# Designing a nanobody against a bacterial DUF2188 domain-containing protein

The target, a bacterial DUF2188 domain-containing protein or one domain of it, has the sequence: MPKKPGSHHVVPNADGGWDVKKDGATRSSGHFDKKQDAVDAGRKISQNQGTEFYIHGKDGKIQNKDSHGNDPYPPKG

The starting nanobody (VHH) has the sequence: EVQLVESGGGLVQTGDSLRLSCAASGSISGVISMAWFRQAPGKQRELVARVFSFGNIIYADFAKVRFTISRDTAKQTVYLQMSSLRPEDTAVYYCAVSTKSLEYWGQGTQVTVSS

The predicted pose of the binder on its target:
Amino acid sequence: MPKKPGSHHVVPNADGGWDVKKDGATRSSGHFDKKQDAVDAGRKISQNQGTEFYIHGKDGKIQNKDSHGNDPYPPKG
Amino acid sequence: EVQLVESGGGLVQTGDSLRLSCAASGSISGVISMAWFRQAPGKQRELVARVFSFGNIIYADFAKVRFTISRDTAKQTVYLQMSSLRPEDTAVYYCAVSTKSLEYWGQGTQVTVSS
Repeated sequence: MPKKPGSHHVVPNADGGWDVKKDGATRSSGHFDKKQDAVDAGRKISQNQGTEFYIHGKDGKIQNKDSHGNDPYPPKG
Repeated sequence: EVQLVESGGGLVQTGDSLRLSCAASGSISGVISMAWFRQAPGKQRELVARVFSFGNIIYADFAKVRFTISRDTAKQTVYLQMSSLRPEDTAVYYCAVSTKSLEYWGQGTQVTVSS
């Protein structure tokens, strides 16, 4: 690939719930009340578009990076 | 090496306002978010506010009425407008910038609020 792939993110929304956002996009790829629903949707979108996938906590810190199922995070330990 | 430099801290009285600024000394590629944290003596560092490149904003509960985070999208600069300051806001305030893989931190700026 000549260019670095983009990224999708699950992030909290100030008005409640969770958004799926693509890095560099101005519009949401989806908004969900439950974090897990946003994660499930975002992972599918990220897989379809070949982007990296990041899951953020309520404080906005990256909690998980998903390389499309090749690197489950975190390993239990 | 890129450095984050905070400014705008100082000694103020209860009820005063302050505006903190944080600028990068060079370009940081792939910025995902910019944030302010604070740490009072003997306490753990805590998030004050975070703004994402895609527009989402997070405030800690203590901050959401009295503080406003903003950024200059043309420059890699983040601001924290603090209003109605109280003695419990006394802390070192740190700027942080996060990319997909790295997190940059400033050295901090002291804010002291006298009663």

The site spans target strands bearing His9, Val11, Pro12, Asp19, Lys21, Tyr54 and His56, along with loops bearing Asp23, Asp59 and Gly60. The binder meets it mainly through CDR2, with further contacts from CDR1, CDR3 and framework Leu47. Numbering is sequential along each chain and follows no antibody scheme.

All structures here are computer models, and all effects on binding are predicted from them, not measured. Each design is built from the running best and compared with it, beginning with the starting nanobody.

## The CDR2 contact patch

Binder Phe52 rests against target Val11, His56 and Gly60. What does Phe52Asp do?

Predicted affinity decreases sharply, and the design has no reliable bound model. Aspartate is short and charged, so it probably leaves this surface uncovered while paying to shed its water. Phe52 stays.

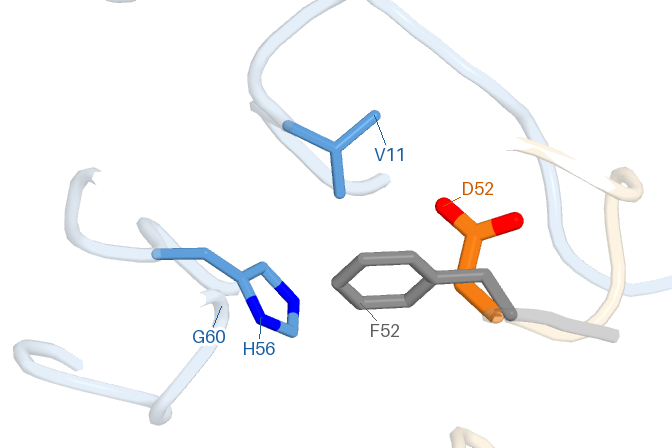
Phe52Asp laid onto the earlier design's pose near target Val11, His56 and Gly60, with the old side chain gray, the new one orange and target residues blue. Only one of the repeated predictions is pictured each time, with dashes for its possible hydrogen bonds; some don't hold up in repeat predictions, and the text doesn't count them.

Binder Ile58 lies against target Pro12 and Asp59. How does Ile58Tyr compare?

It is expected to be a far weaker binder, with no well-defined placement on the target. The space between these two residues may suit a compact, branched side chain better than a long aromatic one. Isoleucine is kept.

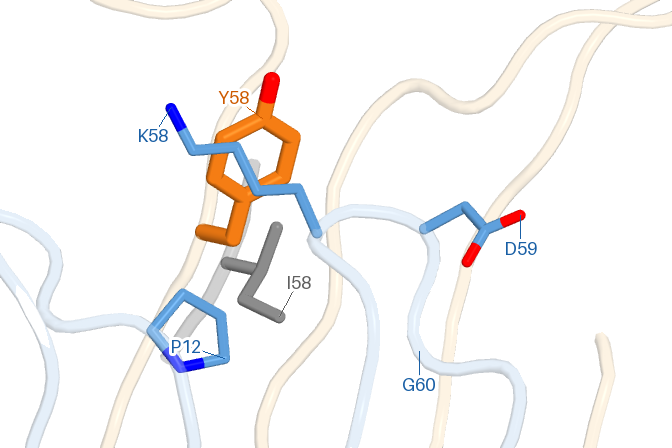
Ile58Tyr with target Pro12, Lys58, Asp59 and Gly60.

Binder Asn56 touches target Val11 and hydrogen-bonds to Asp19 and the backbone of Pro12. What follows from Asn56Gly?

The replacement is predicted to be severely damaging, and the complex cannot be modelled with confidence. Glycine has no side chain to make polar contacts and may also loosen CDR2. Asn56 remains.

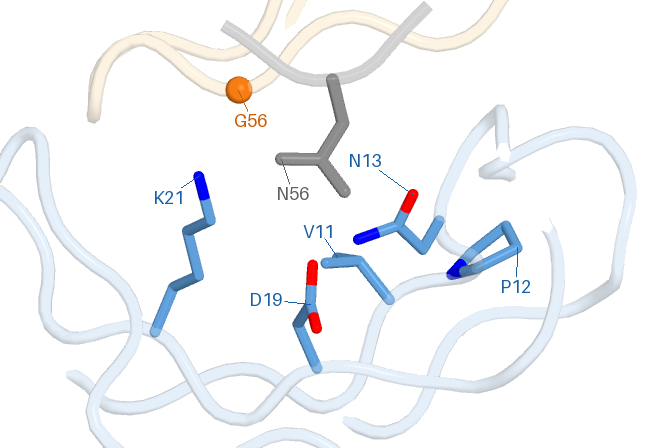
Asn56Gly with target Val11, Pro12, Asn13, Asp19 and Lys21.

What happens when Phe52Lys puts a positive charge where the binder's ring meets target Val11, His56 and Gly60?

This is expected to reduce affinity greatly, and no dependable binding arrangement emerges. Since both charges fare badly, the likely problem is the exchange of a flat, nonpolar face for a group that prefers water. The running best is unchanged.

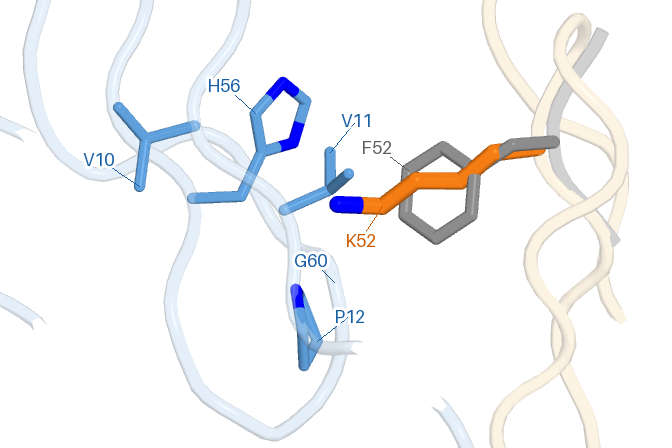
Phe52Lys laid onto the earlier design's pose, with target Val10, Val11, Pro12, His56 and Gly60.

How does Ile58Pro affect the binder at its contact with target Pro12 and Asp59?

Predicted affinity decreases steeply, leaving the binder's position uncertain. Proline is nonpolar, but it restricts the backbone and removes an amide hydrogen. Taken with the tyrosine result, this suggests that isoleucine's particular shape matters, and it is retained.

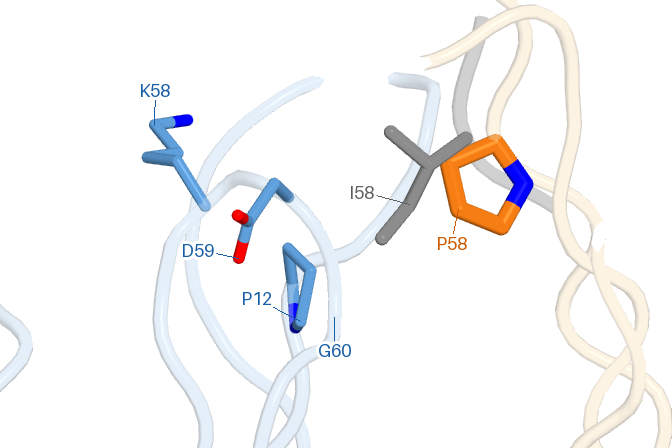
Ile58Pro with target Pro12, Lys58, Asp59 and Gly60.

Binder Phe54 covers target His9, Val11 and Lys21. What is the effect of Phe54Asp?

The design is expected to be a much weaker binder and lacks a trustworthy docked structure. Aspartate could in principle pair with Lys21, but that probably cannot repay the loss of a broad ring lying across three side chains. Phe54 stays.

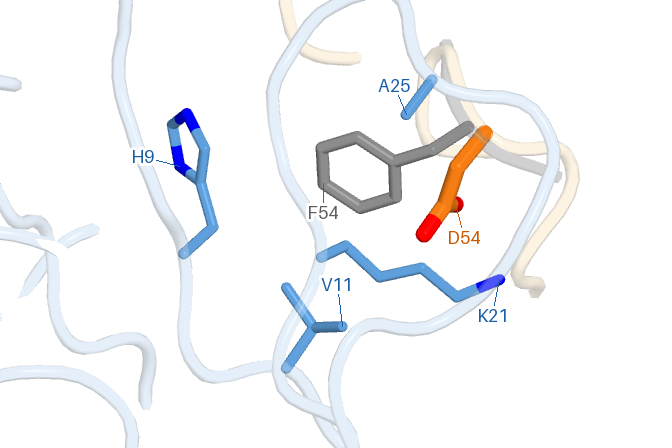
Phe54Asp laid onto the earlier design's pose, with target His9, Val11, Lys21 and Ala25.

Phe52Tyr adds a hydroxyl to the binder ring that sits on target Val11, His56 and Gly60. How does this design fare?

Even this small addition is predicted to be highly damaging, with no convincing bound arrangement. The ring's tip may have neither room nor a partner for a hydroxyl. All three replacements at this position add polarity, which suggests that it needs a wholly nonpolar side chain. Phenylalanine is kept.

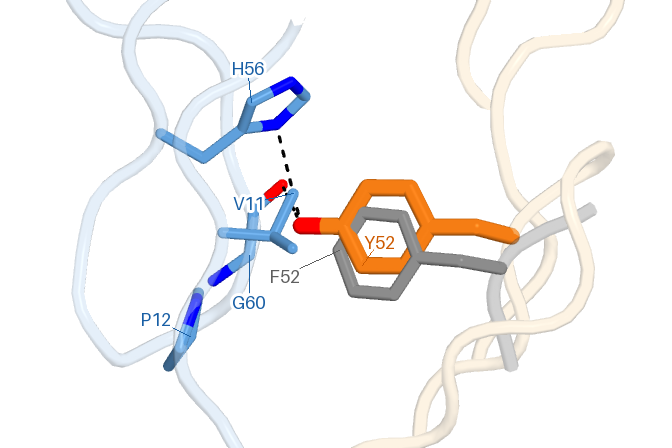
Phe52Tyr with target Val11, Pro12, His56 and Gly60.

## Around target His9 and the Asp59 loop

In CDR1, binder Ile32 leans on target His9. What does Ile32Thr change?

Predicted affinity decreases by a wide margin, and the way the chains meet becomes unclear. Threonine keeps the branching but is smaller and more polar, so it probably covers the histidine ring less well. Ile32 remains.

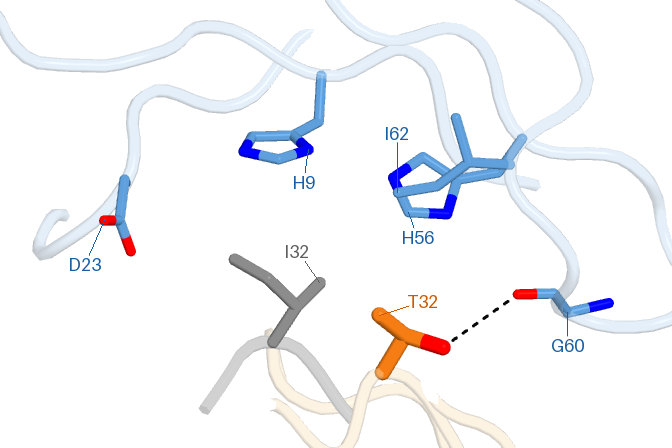
Ile32Thr with target His9, Asp23, His56, Gly60 and Ile62.

What comes of Phe54Lys, at the binder position spanning target His9, Val11 and Lys21?

It is expected to reduce affinity drastically, and the modelled complex is unreliable. Repulsion from Lys21 may contribute, but aspartate also fares badly here, so loss of the ring is the simpler explanation. The replacement is dropped.

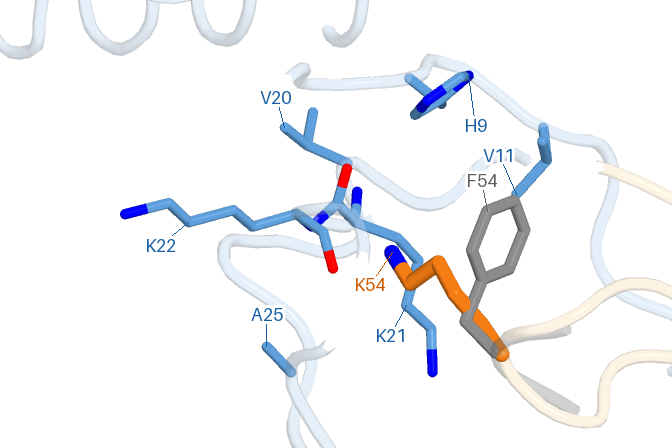
Phe54Lys laid onto the earlier design's pose, with target His9, Val11, Val20, Lys21, Lys22 and Ala25.

Ile32Lys offers target His9 a longer, charged neighbour in place of the binder's isoleucine. What is the result?

This design is expected to be a far weaker binder, again without a credible placement. As with threonine, the likely cost is exchanging snug hydrocarbon contact for a polar group. The starting nanobody is still the running best.

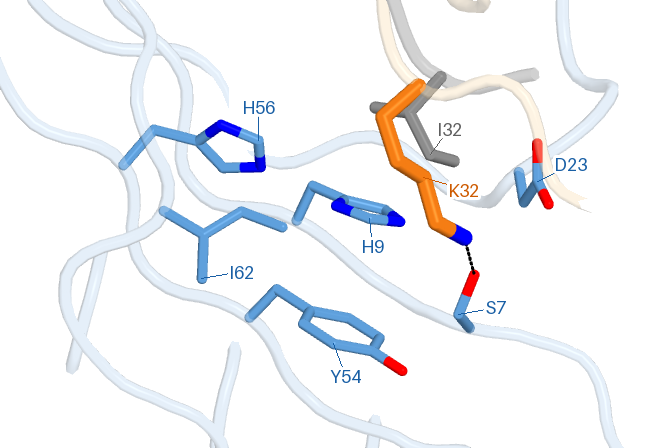
Ile32Lys with target Ser7, His9, Asp23, Tyr54, His56 and Ile62.

Binder Arg50 hydrogen-bonds to the backbone of target Asp59 and lies against Gly60. How does Arg50Phe perform?

The replacement is predicted to be very damaging, and no bound geometry can be trusted. Phenylalanine has bulk but cannot donate a hydrogen bond, which this stretch of loop backbone appears to need. Arg50 is retained.

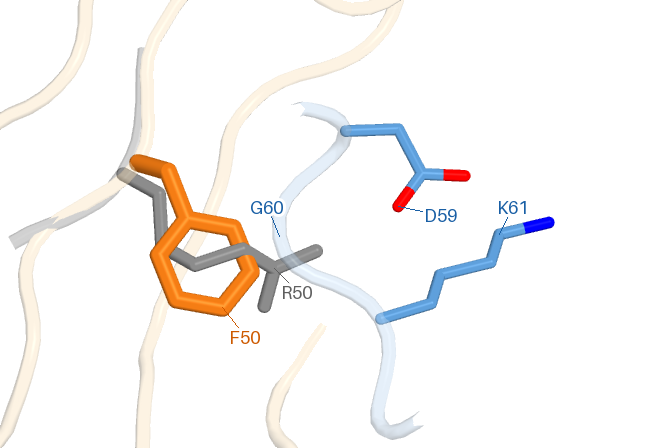
Arg50Phe with target Asp59, Gly60 and Lys61.

## CDR3 and neighbouring parts of the interface

In CDR3, binder Lys100 forms a salt bridge with target Asp23 and touches Tyr54. What does Lys100Arg do?

It is expected to enhance affinity, and this design becomes the running best. Arg100 keeps the Tyr54 contact, rests against target Ser7 and hydrogen-bonds to the backbone of Pro5, although the Asp23 salt bridge is absent from this model. Arginine's flat end group, with several hydrogen-bond donors, probably engages more of this polar corner than lysine's single amine can.

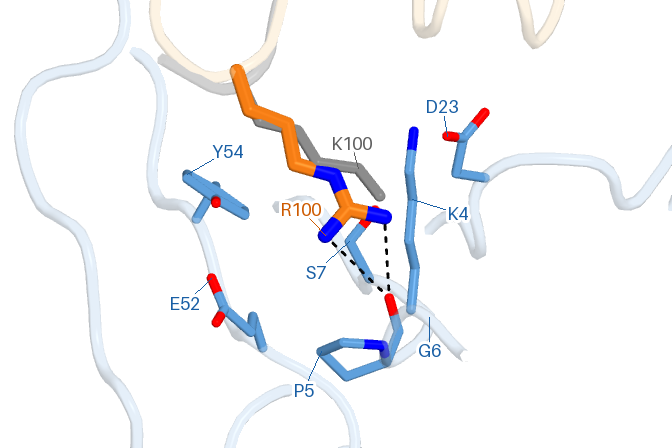
Lys100Arg with target Lys4, Pro5, Gly6, Ser7, Asp23, Glu52 and Tyr54.

Binder Ile57, in CDR2, only grazes target Ala14. What difference does Ile57Leu make?

Predicted affinity increases, so Leu57 joins Arg100 in the running best. Leucine's contact with Ala14 is just as faint, and the contacts do not explain the gain. Moving the side chain's branch point might help CDR2 adopt its bound shape, but that is conjecture.

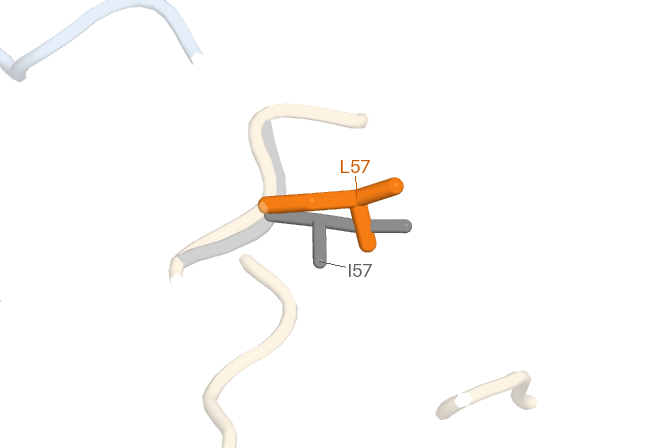
Ile57Leu, with no target residue near enough to be drawn.

In the running best, binder Arg100 hydrogen-bonds to the backbone of target Pro5, touches Ser7 and Tyr54, and is modelled in a salt bridge with Glu52. How does Arg100Tyr compare?

It is expected to be a much weaker binder, so arginine stays. Tyr100 still lies against Ser7 and Tyr54 and hydrogen-bonds to Ser7 and Asp23, but the Pro5 bond and the salt bridge are gone. In this particular model, the new hydrogen bonds seem not to make up for those losses.

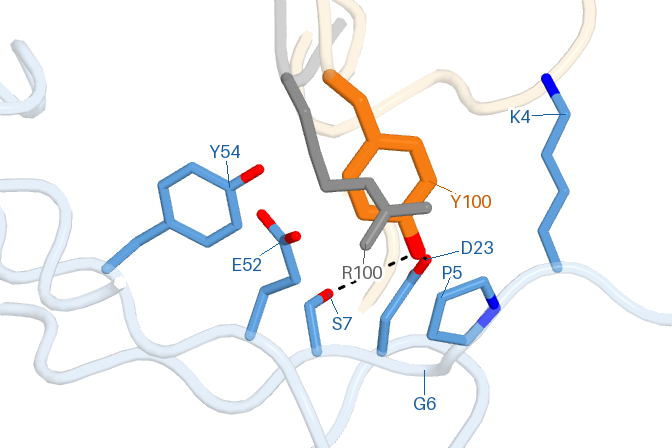
Arg100Tyr with target Lys4, Pro5, Gly6, Ser7, Asp23, Glu52 and Tyr54.

Binder Ser98, also in CDR3, has no consistent contact with the target. What follows from Ser98Thr?

The replacement is predicted to be advantageous and is carried into the running best. Thr98 just brushes target Ile62, while binder Ile32 gains a contact with target Tyr54. With so little direct contact, the benefit may be indirect: the extra methyl group could steady CDR3 or help seat CDR1.

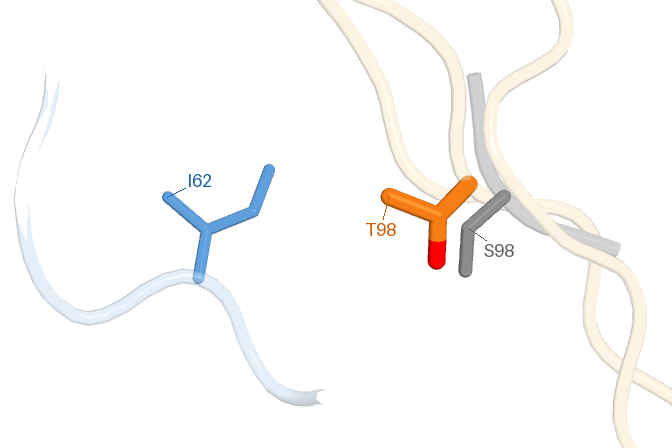
Ser98Thr with target Ile62.

Phe54Ile puts a branched hydrocarbon in place of the binder ring covering target His9, Val11 and Lys21. What is its effect?

Predicted affinity decreases greatly, and Phe54 is kept. Ile54 touches the same three residues and Asp23 too, but the binder shifts on the target. Binder Ile32 leaves His9 and Tyr54 for Ile62, and Leu47 loses its contact with Asp59. Binder Arg50 gains contact with Asp59 and a hydrogen bond to the backbone of target Lys58.

Nonpolar character alone seems insufficient here. Considering aspartate, lysine and isoleucine together, the broad, flat ring probably helps set how the whole binder sits.

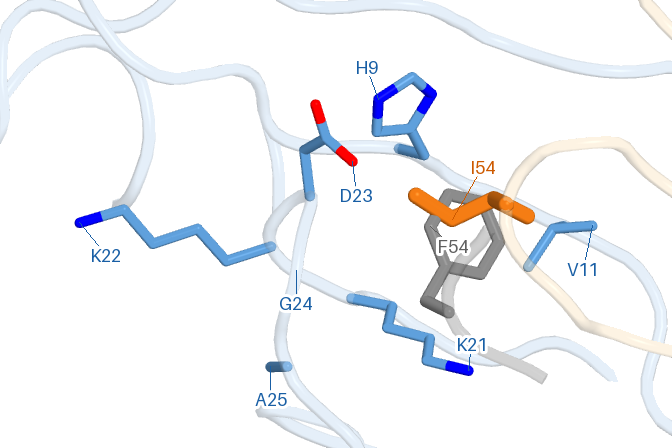
Phe54Ile with target His9, Val11, Lys21, Lys22, Asp23, Gly24 and Ala25.

With Thr98 present, binder Arg100 hydrogen-bonds to target Ser7 and the Pro5 backbone, forms a salt bridge with Asp23 and touches Tyr54. What does Arg100Tyr do in this setting?

It is predicted to be tolerated, with affinity about the same, so the running best keeps arginine. Tyr100 lies against target Ser7, His9, Asp23 and Tyr54, hydrogen-bonding to the first three. Elsewhere, binder Ile32 loses its Tyr54 contact and binder Ser53 loses a hydrogen bond to Asp23, which may offset the tyrosine's wider reach.

The same replacement is predicted to be very damaging alongside Ser98. Thr98 may let the ring settle differently, or the gap may partly reflect variation between predictions. Either way, a positive charge at position 100 does not appear indispensable.

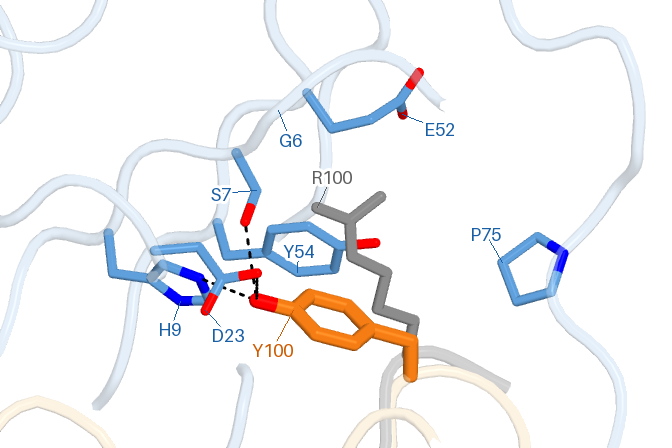
Arg100Tyr with target Gly6, Ser7, His9, Asp23, Glu52, Tyr54 and Pro75.

## What the target wants from a binder

The best design overall is Ile57Leu+Ser98Thr+Lys100Arg. It is expected to be a far stronger binder than the starting nanobody, though its interface is modelled with only moderate confidence.

Its sequence is: EVQLVESGGGLVQTGDSLRLSCAASGSISGVISMAWFRQAPGKQRELVARVFSFGNLIYADFAKVRFTISRDTAKQTVYLQMSSLRPEDTAVYYCAVTTRSLEYWGQGTQVTVSS

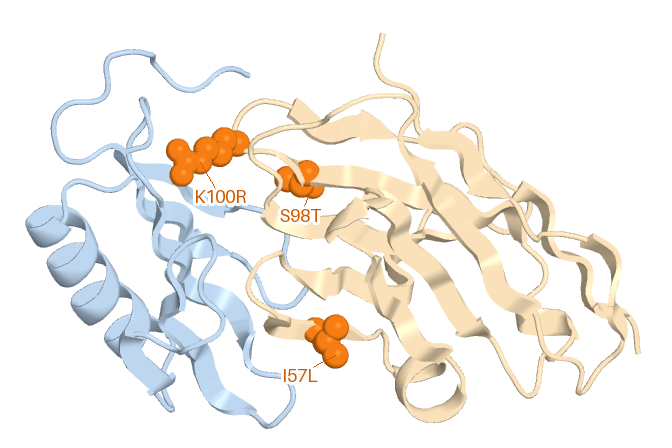
The whole final complex, with the target pale blue, the binder pale orange and the side chains that differ from the start as orange spheres.

The predictions favor a closely fitted nonpolar centre. Binder Phe52 and Phe54 share target Val11, with the first extending to His56 and Gly60 and the second to His9 and Lys21. Beside them, the models prefer isoleucine at binder position 32, against His9 and Tyr54, and at position 58, against Pro12 and Asp59.

Around this centre, they favor hydrogen-bonding side chains that can reach the target's backbone. Binder Arg50 bonds to the backbone of Asp59, and Asn56 to that of Pro12 as well as to Asp19 and Lys21. Arg100 bonds to the Pro5 backbone and Ser7 and rests on Tyr54, although its acidic partner varies between models. Binder Leu47 and Ser53 also contact Asp59 and Asp23, respectively, but their importance is untested. At the margins, Leu57 and Thr98 are preferred despite making little direct contact.

The predictions argue against charge at binder positions 32, 52 and 54, and against removing the hydrogen-bonding groups at 50 and 56. They also disfavor tyrosine or proline at 58, and even the mild-looking Ile32Thr, Phe52Tyr and Phe54Ile. Tyrosine at 100 at best matches arginine. What they favor is keeping the central side chains intact and making small, chemically similar replacements around the edge.